Shaping a nanobody against ribosomal protein L22

The target is bacterial L22, a protein of the large (50S) ribosomal subunit. The site lies where a few loops meet helical parts of the protein, and includes the end of the chain shown here.

Target sequence: MVPTRRQRRRSEGSDMNAKATHYAAKCTPRKARLLRPLVKGKTAAAAVALLSAERRAGSVATIKLIKSAMAQLPKELAANAVVADLVVNEGPRRTTFMPRAQGRASPVTKKTSHLTVRLALG

The binder is a 122-residue nanobody, with binding loops called CDR1, CDR2 and CDR3.

Starting sequence: QVQLQESGGGLVQAGGSLRLSCAAAGRTSNEKLGGWFRQAPGKEREFVGTMVLSSGRIYYADSVKGRFIISRDNAKNTVYLQMNSLKPEDTAVYYCAAWFRNEETGEWDTYWGQGTQVTVSS

The predicted pose of the binder on its target:
């Protein structure tokens, strides 16, 4: 039996945290984790500005996540939200092929990341 | 529907104090946030502070931190803004705001009071 409204009751202390996840972002987990100290603790606006000016692996995905999470907060309060965390989990790997001489191709494995941004007021 | 009514504004000399009240009438069971904004002539509306009603956490703008205190009387469904050590630059129309989660759409509904004038003379 699918749980009823009792199980759908939500954690009361988390109403002012917003999260967004980008699955399988084209950025390795190692490179994505380097973004964490750059954005954690900054306001959402400051983090977006920094990532826009200093393009790095995963910056575009992280900008989109921050904007997605901001949309979950009241519009009037989103400017005061801070990046509470950037969580990076290993995503599925992709196989591509690099052309080689004489018509051959070599498989190349590309790591991806699941990126999660959490914004909080305060 | 929710109606918000501010009171307590007026004229005060620099260094003085005022307490603003924001009484809510109507449907309040899903109110998540209460807060205060202000708007000085010729300027954009400025965030003053907000309270997360479930946790009691309060967030202030840097310009008022340490001088303004937000509190709530749950029995009266009233949010207060105690303004101390007032400065001429605090002169503005003060608006209370309330944020509700619309259960049908999942979006935020924002309600504003009509505003109360606070004037701080030199």
């Amino acid at each position: 039996m699918v749980p009823t409204r009792r199980q759908r009751r939500r954690s009361e202390g988390s109403d002012m945290n917003a999260k967004a996840t980008h699955y399988a972002a084209k950025c390795t987990p190692r490179k994505a984790r380097l973004l964490r100290p750059l954005v954690k603790g900054k306001t959402a606006a400051a983090a977006v500005a920094l990532l826009s000016a200093e393009r790095r692996a995963g910056s575009v995905a992280t900008i989109k996540l921050i904007k997605s999470a901001m949309a979950q907060l009241p519009k009037e309060l989103a400017a005061n939200a801070v990046v509470a965390d950037l969580v990076v989990n290993e995503g599925p790997r992709r196989t591509t092929f690099m052309p080689r001489a004489q018509g051959r191709a070599s498989p190349v494995t590309k790591k991806t990341s699941h990126l999660t941004v959490r914004l909080a007021l305060g | 529907q929710v109606q918000l009514q501010e009171s307590g504004g007026g004229l005060v000399q620099a260094g003085g104090s005022l307490r603003l009240s924001c009484a809510a009438a109507g449907r309040t069971s899903n109110e998540k946030l209460g807060g205060w904004f202000r708007q000085a002539p010729g300027k954009e509306r400025e965030f003053v502070g907000t309270m997360v009603l479930s946790s009691g956490r309060i967030y202030y703008a840097d310009s008022v931190k340490g001088r303004f205190i937000i509190s709530r009387d749950n029995a009266k469904n009233t949010v207060y803004l105690q303004m101390n050590s007032l400065k001429p630059e605090d002169t503005a129309v003060y608006y209370c705001a309330a944020w509700f989660r619309n259960e049908e759409t999942g979006e935020w509904d924002t309600y504003w009071g009509q505003g109360t004038q606070v004037t701080v003379s030199s």

Residues are numbered sequentially along each chain, without an antibody numbering scheme, and all mutations are in the binder. Every structure and binding effect here is predicted by computer, and none has been measured.

On the target, the site comprises loop residues Asp15, Met16, Leu73, Pro74, Glu76, Leu77, Leu121 and Gly122, plus helical Gln72 and Asn80. Each mutant is built on the best design so far and compared with it.

What does Ser29Asp + Trp99Phe do? Ser29 in CDR1 has no lasting contact, while Trp99 in CDR3 rests against the target's Pro74 and Leu77 and hydrogen-bonds to Glu76. The modelled interaction is about unchanged, and the starting design stays. Asp29 also makes no lasting contact. Phe99 cannot form the hydrogen bond but touches all three target residues, which may compensate.

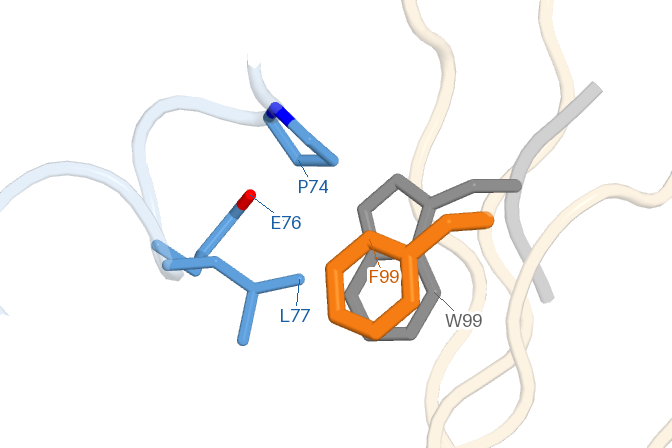
Trp99Phe beside the target's Pro74, Glu76 and Leu77, with the old side chain gray, the new one orange and target residues blue. In every panel, a dashed line is a polar contact in that particular model; the discussion ignores those that don't recur across predictions.

How does Val52Thr + Ser54Pro + Tyr59Phe fare in CDR2? Val52 touches the target's Met16, Ser54 has no steady partner, and Tyr59 lies against Leu121 and Gly122. The modelled interaction holds roughly level, so these are not kept. The binder shifts: Thr52 hydrogen-bonds to the target's Asp15, Pro54 meets residues 13 to 15, and Phe59 keeps the tyrosine's partners. Lost contacts with the target's Pro74 and Leu77 may offset the gains.

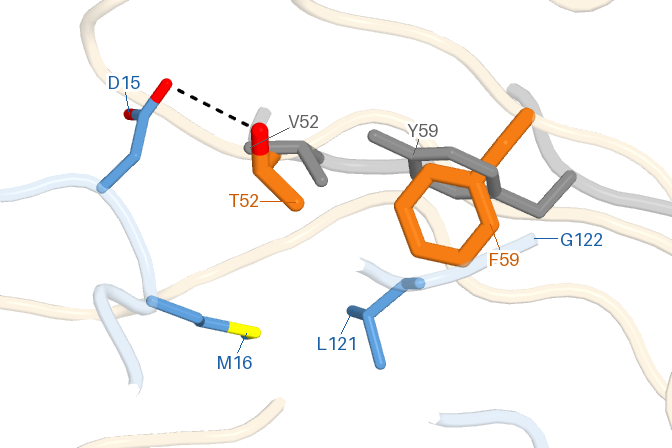
Tyr59Phe and Val52Thr with the target's Asp15, Met16, Leu121 and Gly122.

What about Leu33Phe + Trp108Thr? Leu33 in CDR1 touches the target's Met16 and Pro74. Trp108 in CDR3 covers Met16, Leu73 and Pro74 and hydrogen-bonds to the Gln72 backbone. The modelled interaction gets much weaker, and no reliable bound arrangement emerges. Threonine is probably too small to replace the broad tryptophan ring, though both mutations could contribute.

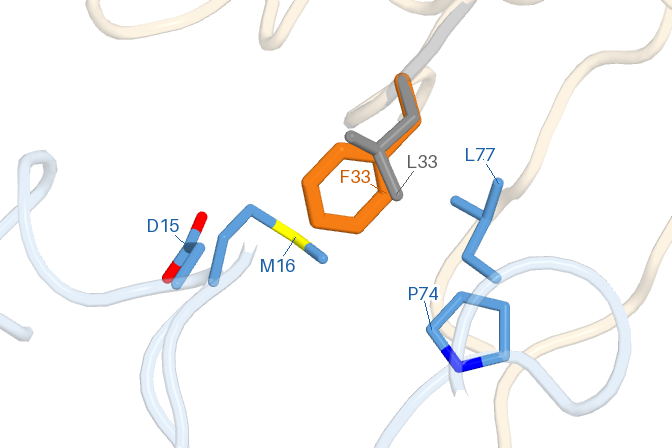
Leu33Phe, laid onto the earlier design's pose, near the target's Asp15, Met16, Pro74 and Leu77.

And Leu33Phe + Tyr59Asn? Again, Leu33 starts against the target's Met16 and Pro74, and Tyr59 against Leu121 and Gly122. There is little change in the modelled interaction, and the starting design remains. Phe33 touches the target's Pro74, Leu77 and Leu121, while Asn59 hydrogen-bonds to the Leu121 backbone. Phenylalanine can evidently fit at 33, which points to Trp108Thr as the likelier problem in the previous mutant.

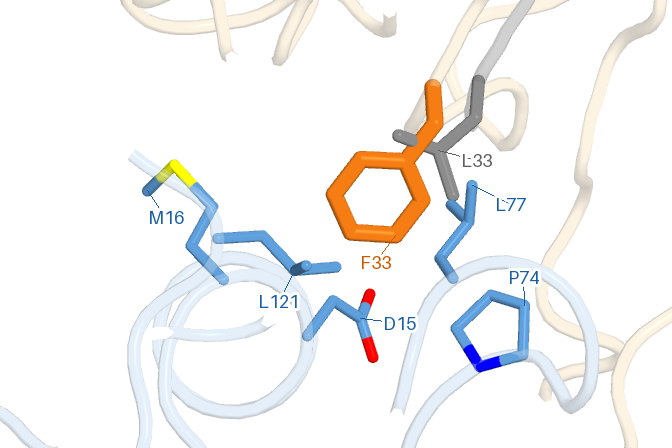
Leu33Phe among the target's Asp15, Met16, Pro74, Leu77 and Leu121.

What happens with Ile58Thr + Tyr59Asp? Ile58 in CDR2 has no regular contact, and its neighbor Tyr59 leans on the target's Leu121 and Gly122. The modelled interaction gets stronger, making this the best design so far. Thr58 has no regular contact either, and Asp59 only grazes the target's Asn80, but the binder's Arg57 gains a hydrogen bond to the Gly122 backbone. Removing the bulky ring may let CDR2 settle against the chain end, although neither mutation is tested alone.

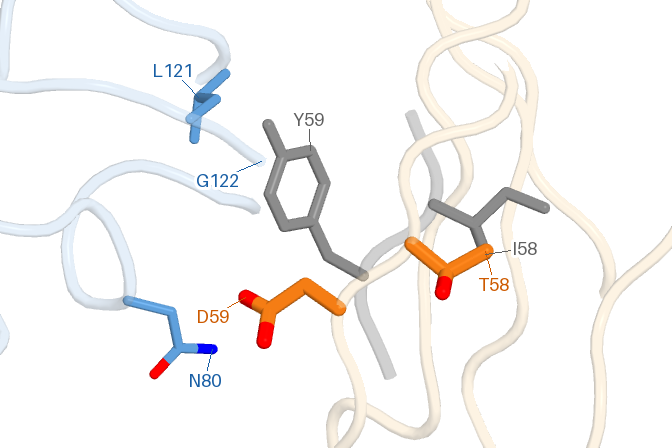
Tyr59Asp and Ile58Thr with the target's Asn80, Leu121 and Gly122.

Where does Arg57Lys + Arg101Tyr + Trp108Tyr lead? Arg57 holds that bond to the target's Gly122, and Arg101 in CDR3 brushes Asp15. Trp108 spans Asp15, Met16, Leu73 and Pro74 and bonds to the Gln72 backbone. The result is a weaker modelled interaction, and the mutant is dropped. Lys57 preserves its bond and Tyr101 touches the target's Glu12, but Tyr108 loses the Gln72 bond and the Asp15 contact. The binder's Lys32 also loses a salt bridge to Asp15, so a looser hold on this region may be responsible.

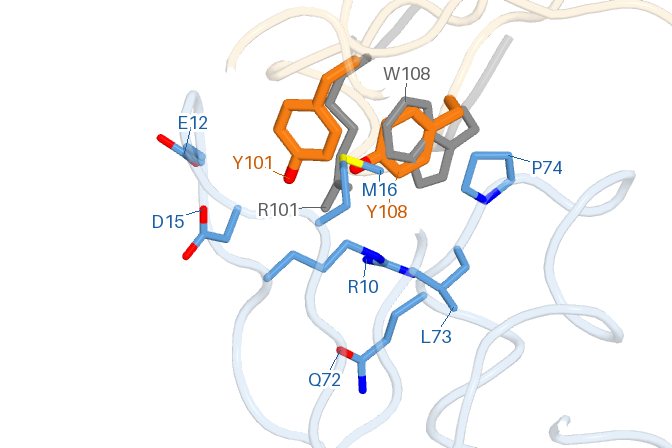
Trp108Tyr and Arg101Tyr with the target's Arg10, Glu12, Asp15, Met16, Gln72, Leu73 and Pro74.

What comes of Ser54Met + Arg57Gly + Phe100Val? Neither Ser54 nor CDR3's Phe100 steadily touches the target, while Arg57 bonds to its Gly122 backbone. The modelled interaction strengthens, and all three mutations join the best design so far. Met54 and Val100 make no steady contacts, and Gly57 hardly reaches the target. However, the binder's Asp59 now hydrogen-bonds to the Gly122 backbone, and Leu33 gains contact with the target's Leu121. Glycine may allow a closer fit, but the credit belongs to the set.

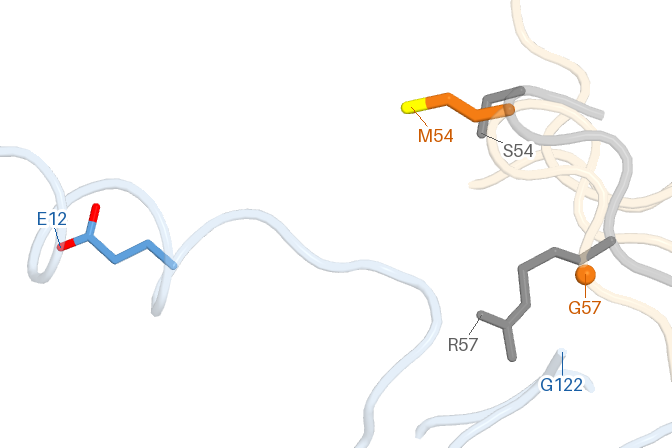
Arg57Gly and Ser54Met with the target's Glu12 and Gly122.

How does the interface respond to Leu33Ile + Val52Met? Leu33 now touches the target's Met16, Leu77 and Leu121, and Val52 touches Met16. The modelled interaction weakens, so neither is kept. Ile33 misses Leu121, and Met52 leaves Met16 for Leu121 and Gly122. The binder also loses Asp59's hydrogen bond and a salt bridge from Arg101 to the target's Asp15. These swaps preserve hydrophobic character, so shape seems to matter here.

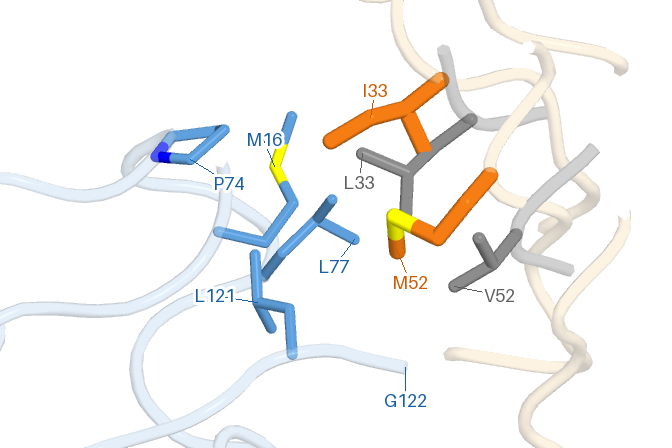
Leu33Ile and Val52Met with the target's Met16, Pro74, Leu77, Leu121 and Gly122.

What is the effect of Gly57His + Trp99Phe + Glu103Trp? Gly57 skims the target's Gly122, and Trp99 touches Pro74 and Leu77 and bonds to Glu76. Glu103 in CDR3 sits near the target's Asp15, which is also negative. The modelled interaction gets far weaker, and the mutant is discarded. Trp103 removes the like-charge pairing and reaches the target's Pro3, while Phe99 touches Glu76 without bonding to it. His57 presses on Gly122 and Asp59's bond disappears, suggesting crowding at the chain end.

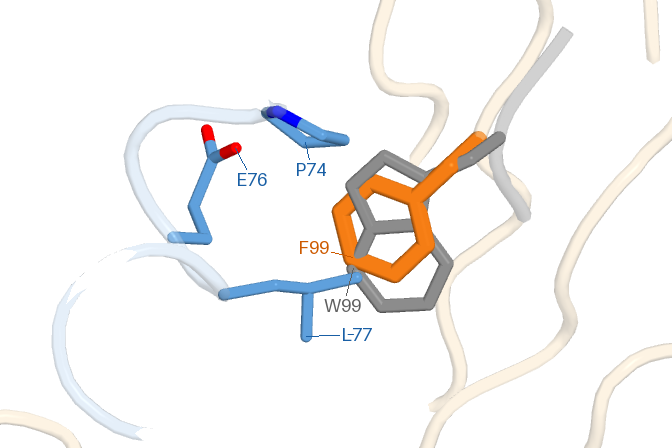
Trp99Phe with the target's Pro74, Glu76 and Leu77, the old binder laid onto the new pose.

What does Val52Ile + Trp99Phe change? Val52 sits against the target's Met16, and Trp99 lies over Pro74 and Leu77, bonded to Glu76. A weaker modelled interaction rules this pair out. Ile52 still touches Met16 and Phe99 keeps its neighbors, but the hydrogen bonds to the target's Glu76 and Gly122 are gone. Since Trp99Phe appeared earlier without a net loss, its cost may depend on the surrounding residues, or Ile52 may be responsible.

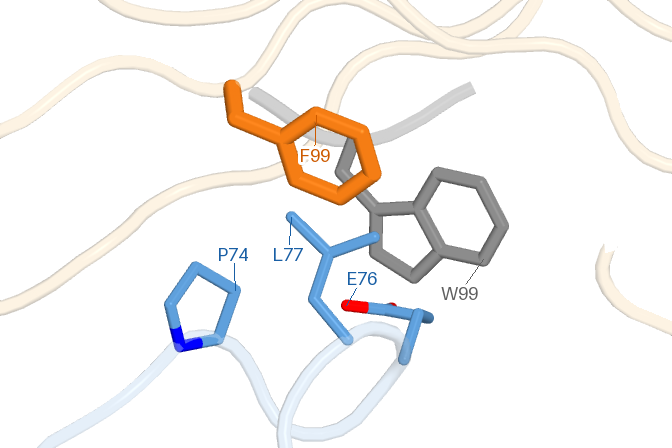
Trp99Phe against the target's Pro74, Glu76 and Leu77.

What about Val52Ile + Gly57Arg + Asp59Tyr, which includes two of the starting residues? Val52 touches the target's Met16, Gly57 lightly meets Gly122, and Asp59 bonds to the Gly122 backbone. The modelled interaction is much weaker, and the mutations are set aside. Ile52 keeps Met16, Arg57 just reaches the target's Gly13, and Tyr59 covers Leu121 and Gly122 without the bond. The binder's Leu33 and Thr50 both lose the target's Leu77, and Leu33 loses Leu121 too, as though the added bulk holds the surfaces apart.

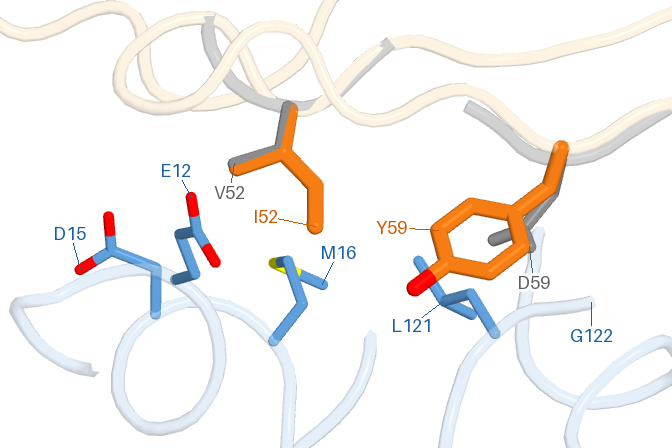
Asp59Tyr and Val52Ile with the target's Glu12, Asp15, Met16, Leu121 and Gly122, the old binder laid onto the new pose.

How does Thr50Trp + Gly57Thr turn out? Thr50 in CDR2 rests on the target's Leu77, and Gly57 grazes Gly122. The modelled interaction weakens sharply, leaving the best design so far in place. Trp50 reaches the target's Leu77, Asn80 and Leu121, and Thr57 touches Gly122. Yet the binder's Leu33 loses Leu77 and Leu121, and its framework Phe37 loses Leu77. The large ring probably displaces neighbors that already fit.

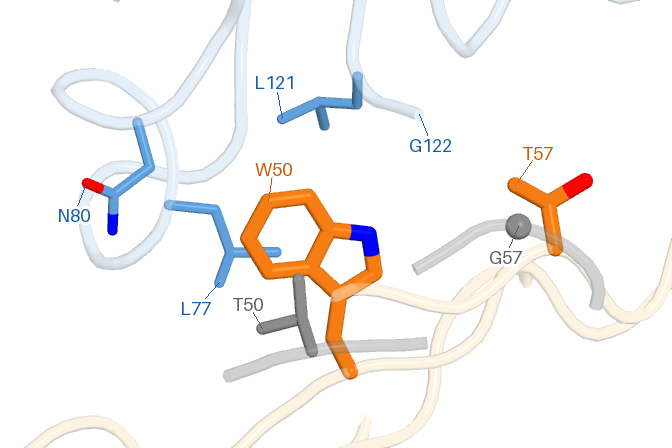
Thr50Trp and Gly57Thr with the target's Leu77, Asn80, Leu121 and Gly122.

What follows from Leu33Ile + Val52Ala + Gly57Leu? Leu33 contacts the target's Met16, Leu77 and Leu121, Val52 shares Met16, and Gly57 sits at the edge of Gly122. The modelled interaction gets weaker, and nothing is carried forward. Ile33 again misses Leu121, Ala52 retains Met16, and Leu57 finds no steady partner. The binder also loses Asp59's bond, Phe47's contact with Asn80 and Trp108's with Met16, which suggests a generally looser fit.

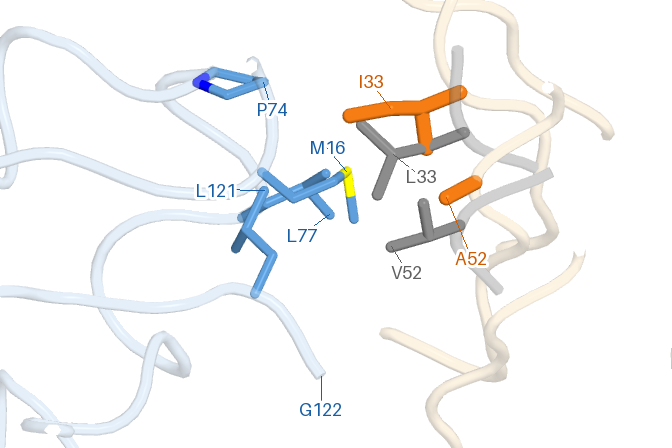
Leu33Ile and Val52Ala with the target's Met16, Pro74, Leu77, Leu121 and Gly122.

What happens with Lys32Arg + Gly57Lys + Thr110Asp? Lys32 in CDR1 brushes the target's Asp15 and Met16, Gly57 brushes Gly122, and Thr110 in CDR3 touches and hydrogen-bonds to Glu76. The modelled interaction becomes far weaker, with no dependable placement of the binder, so the mutant is dropped. Asp110 would put a negative charge beside the target's Glu76. Repulsion is a plausible cause, though there are no contacts to confirm it.

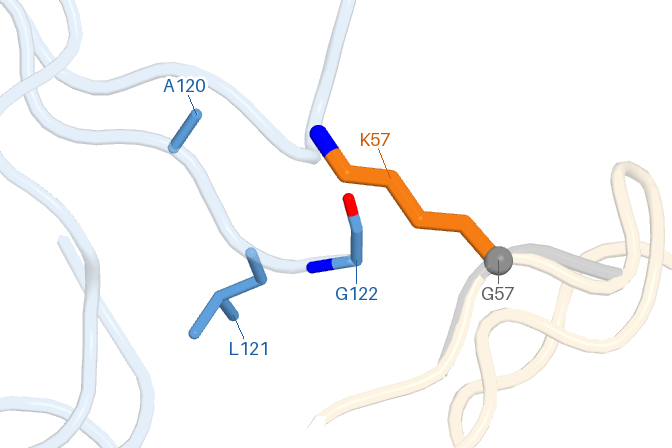
Gly57Lys, laid onto the earlier design's pose, near the target's Ala120, Leu121 and Gly122.

How does Lys32Val + Asp59Phe + Glu103Leu fare? Lys32 lightly touches the target's Asp15 and Met16, Asp59 bonds to Gly122, and Glu103 lies near Asp15. The modelled interaction gets much weaker, and these are not kept. The binder shifts, with Val32 on the target's Ser14 and Met16, Phe59 on Asn80, Leu121 and Gly122, and Leu103 grazing Ser11. The new contacts apparently cannot make up for losing Asp59's bond and all three of Leu33's partners.

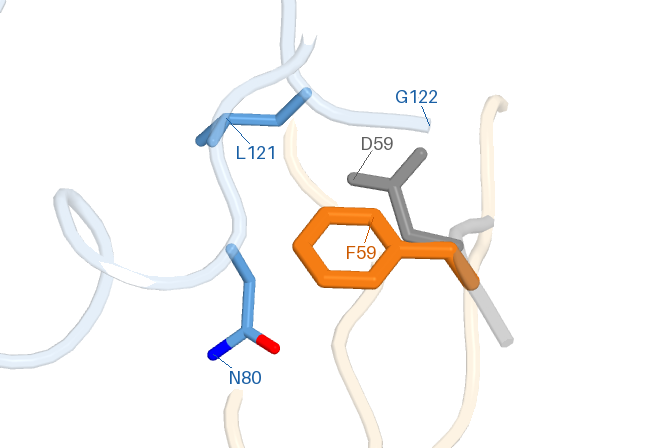
Asp59Phe with the target's Asn80, Leu121 and Gly122.

The best design overall carries Ser54Met + Arg57Gly + Ile58Thr + Tyr59Asp + Phe100Val. Its modelled interaction is much stronger than the starting design's, and its interface is predicted with moderate confidence.

Final sequence: QVQLQESGGGLVQAGGSLRLSCAAAGRTSNEKLGGWFRQAPGKEREFVGTMVLMSGGTDYADSVKGRFIISRDNAKNTVYLQMNSLKPEDTAVYYCAAWVRNEETGEWDTYWGQGTQVTVSS

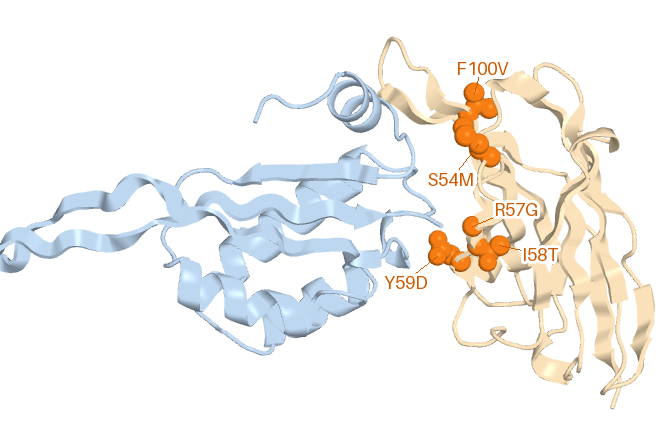
The final complex, with the target pale blue, the binder pale orange and side chains that differ from the start as orange spheres.

The predictions favor a close hydrophobic fit over the target's Met16, Pro74, Leu77 and Leu121. The binder supplies it with leucine at 33, compact side chains at 50 and 52, framework phenylalanines at 37 and 47, and tryptophans at 99 and 108. Polar contacts surround this patch. The binder's Trp99 and Thr110 hydrogen-bond to the target's Glu76, which Trp112 also touches, while Trp108 bonds to the Gln72 backbone and Arg101 pairs with Asp15. At the target's chain end, the favored combination is glycine at binder position 57 and aspartate at 59, bonded to the Gly122 backbone.

Because mutations came in groups, the cautions are inferences. The predictions argue against adding bulk at binder positions 50, 57 or 59 in the final design, shrinking Trp108, placing a negative charge at 110, or gaining outlying contacts at the expense of Leu33's central ones.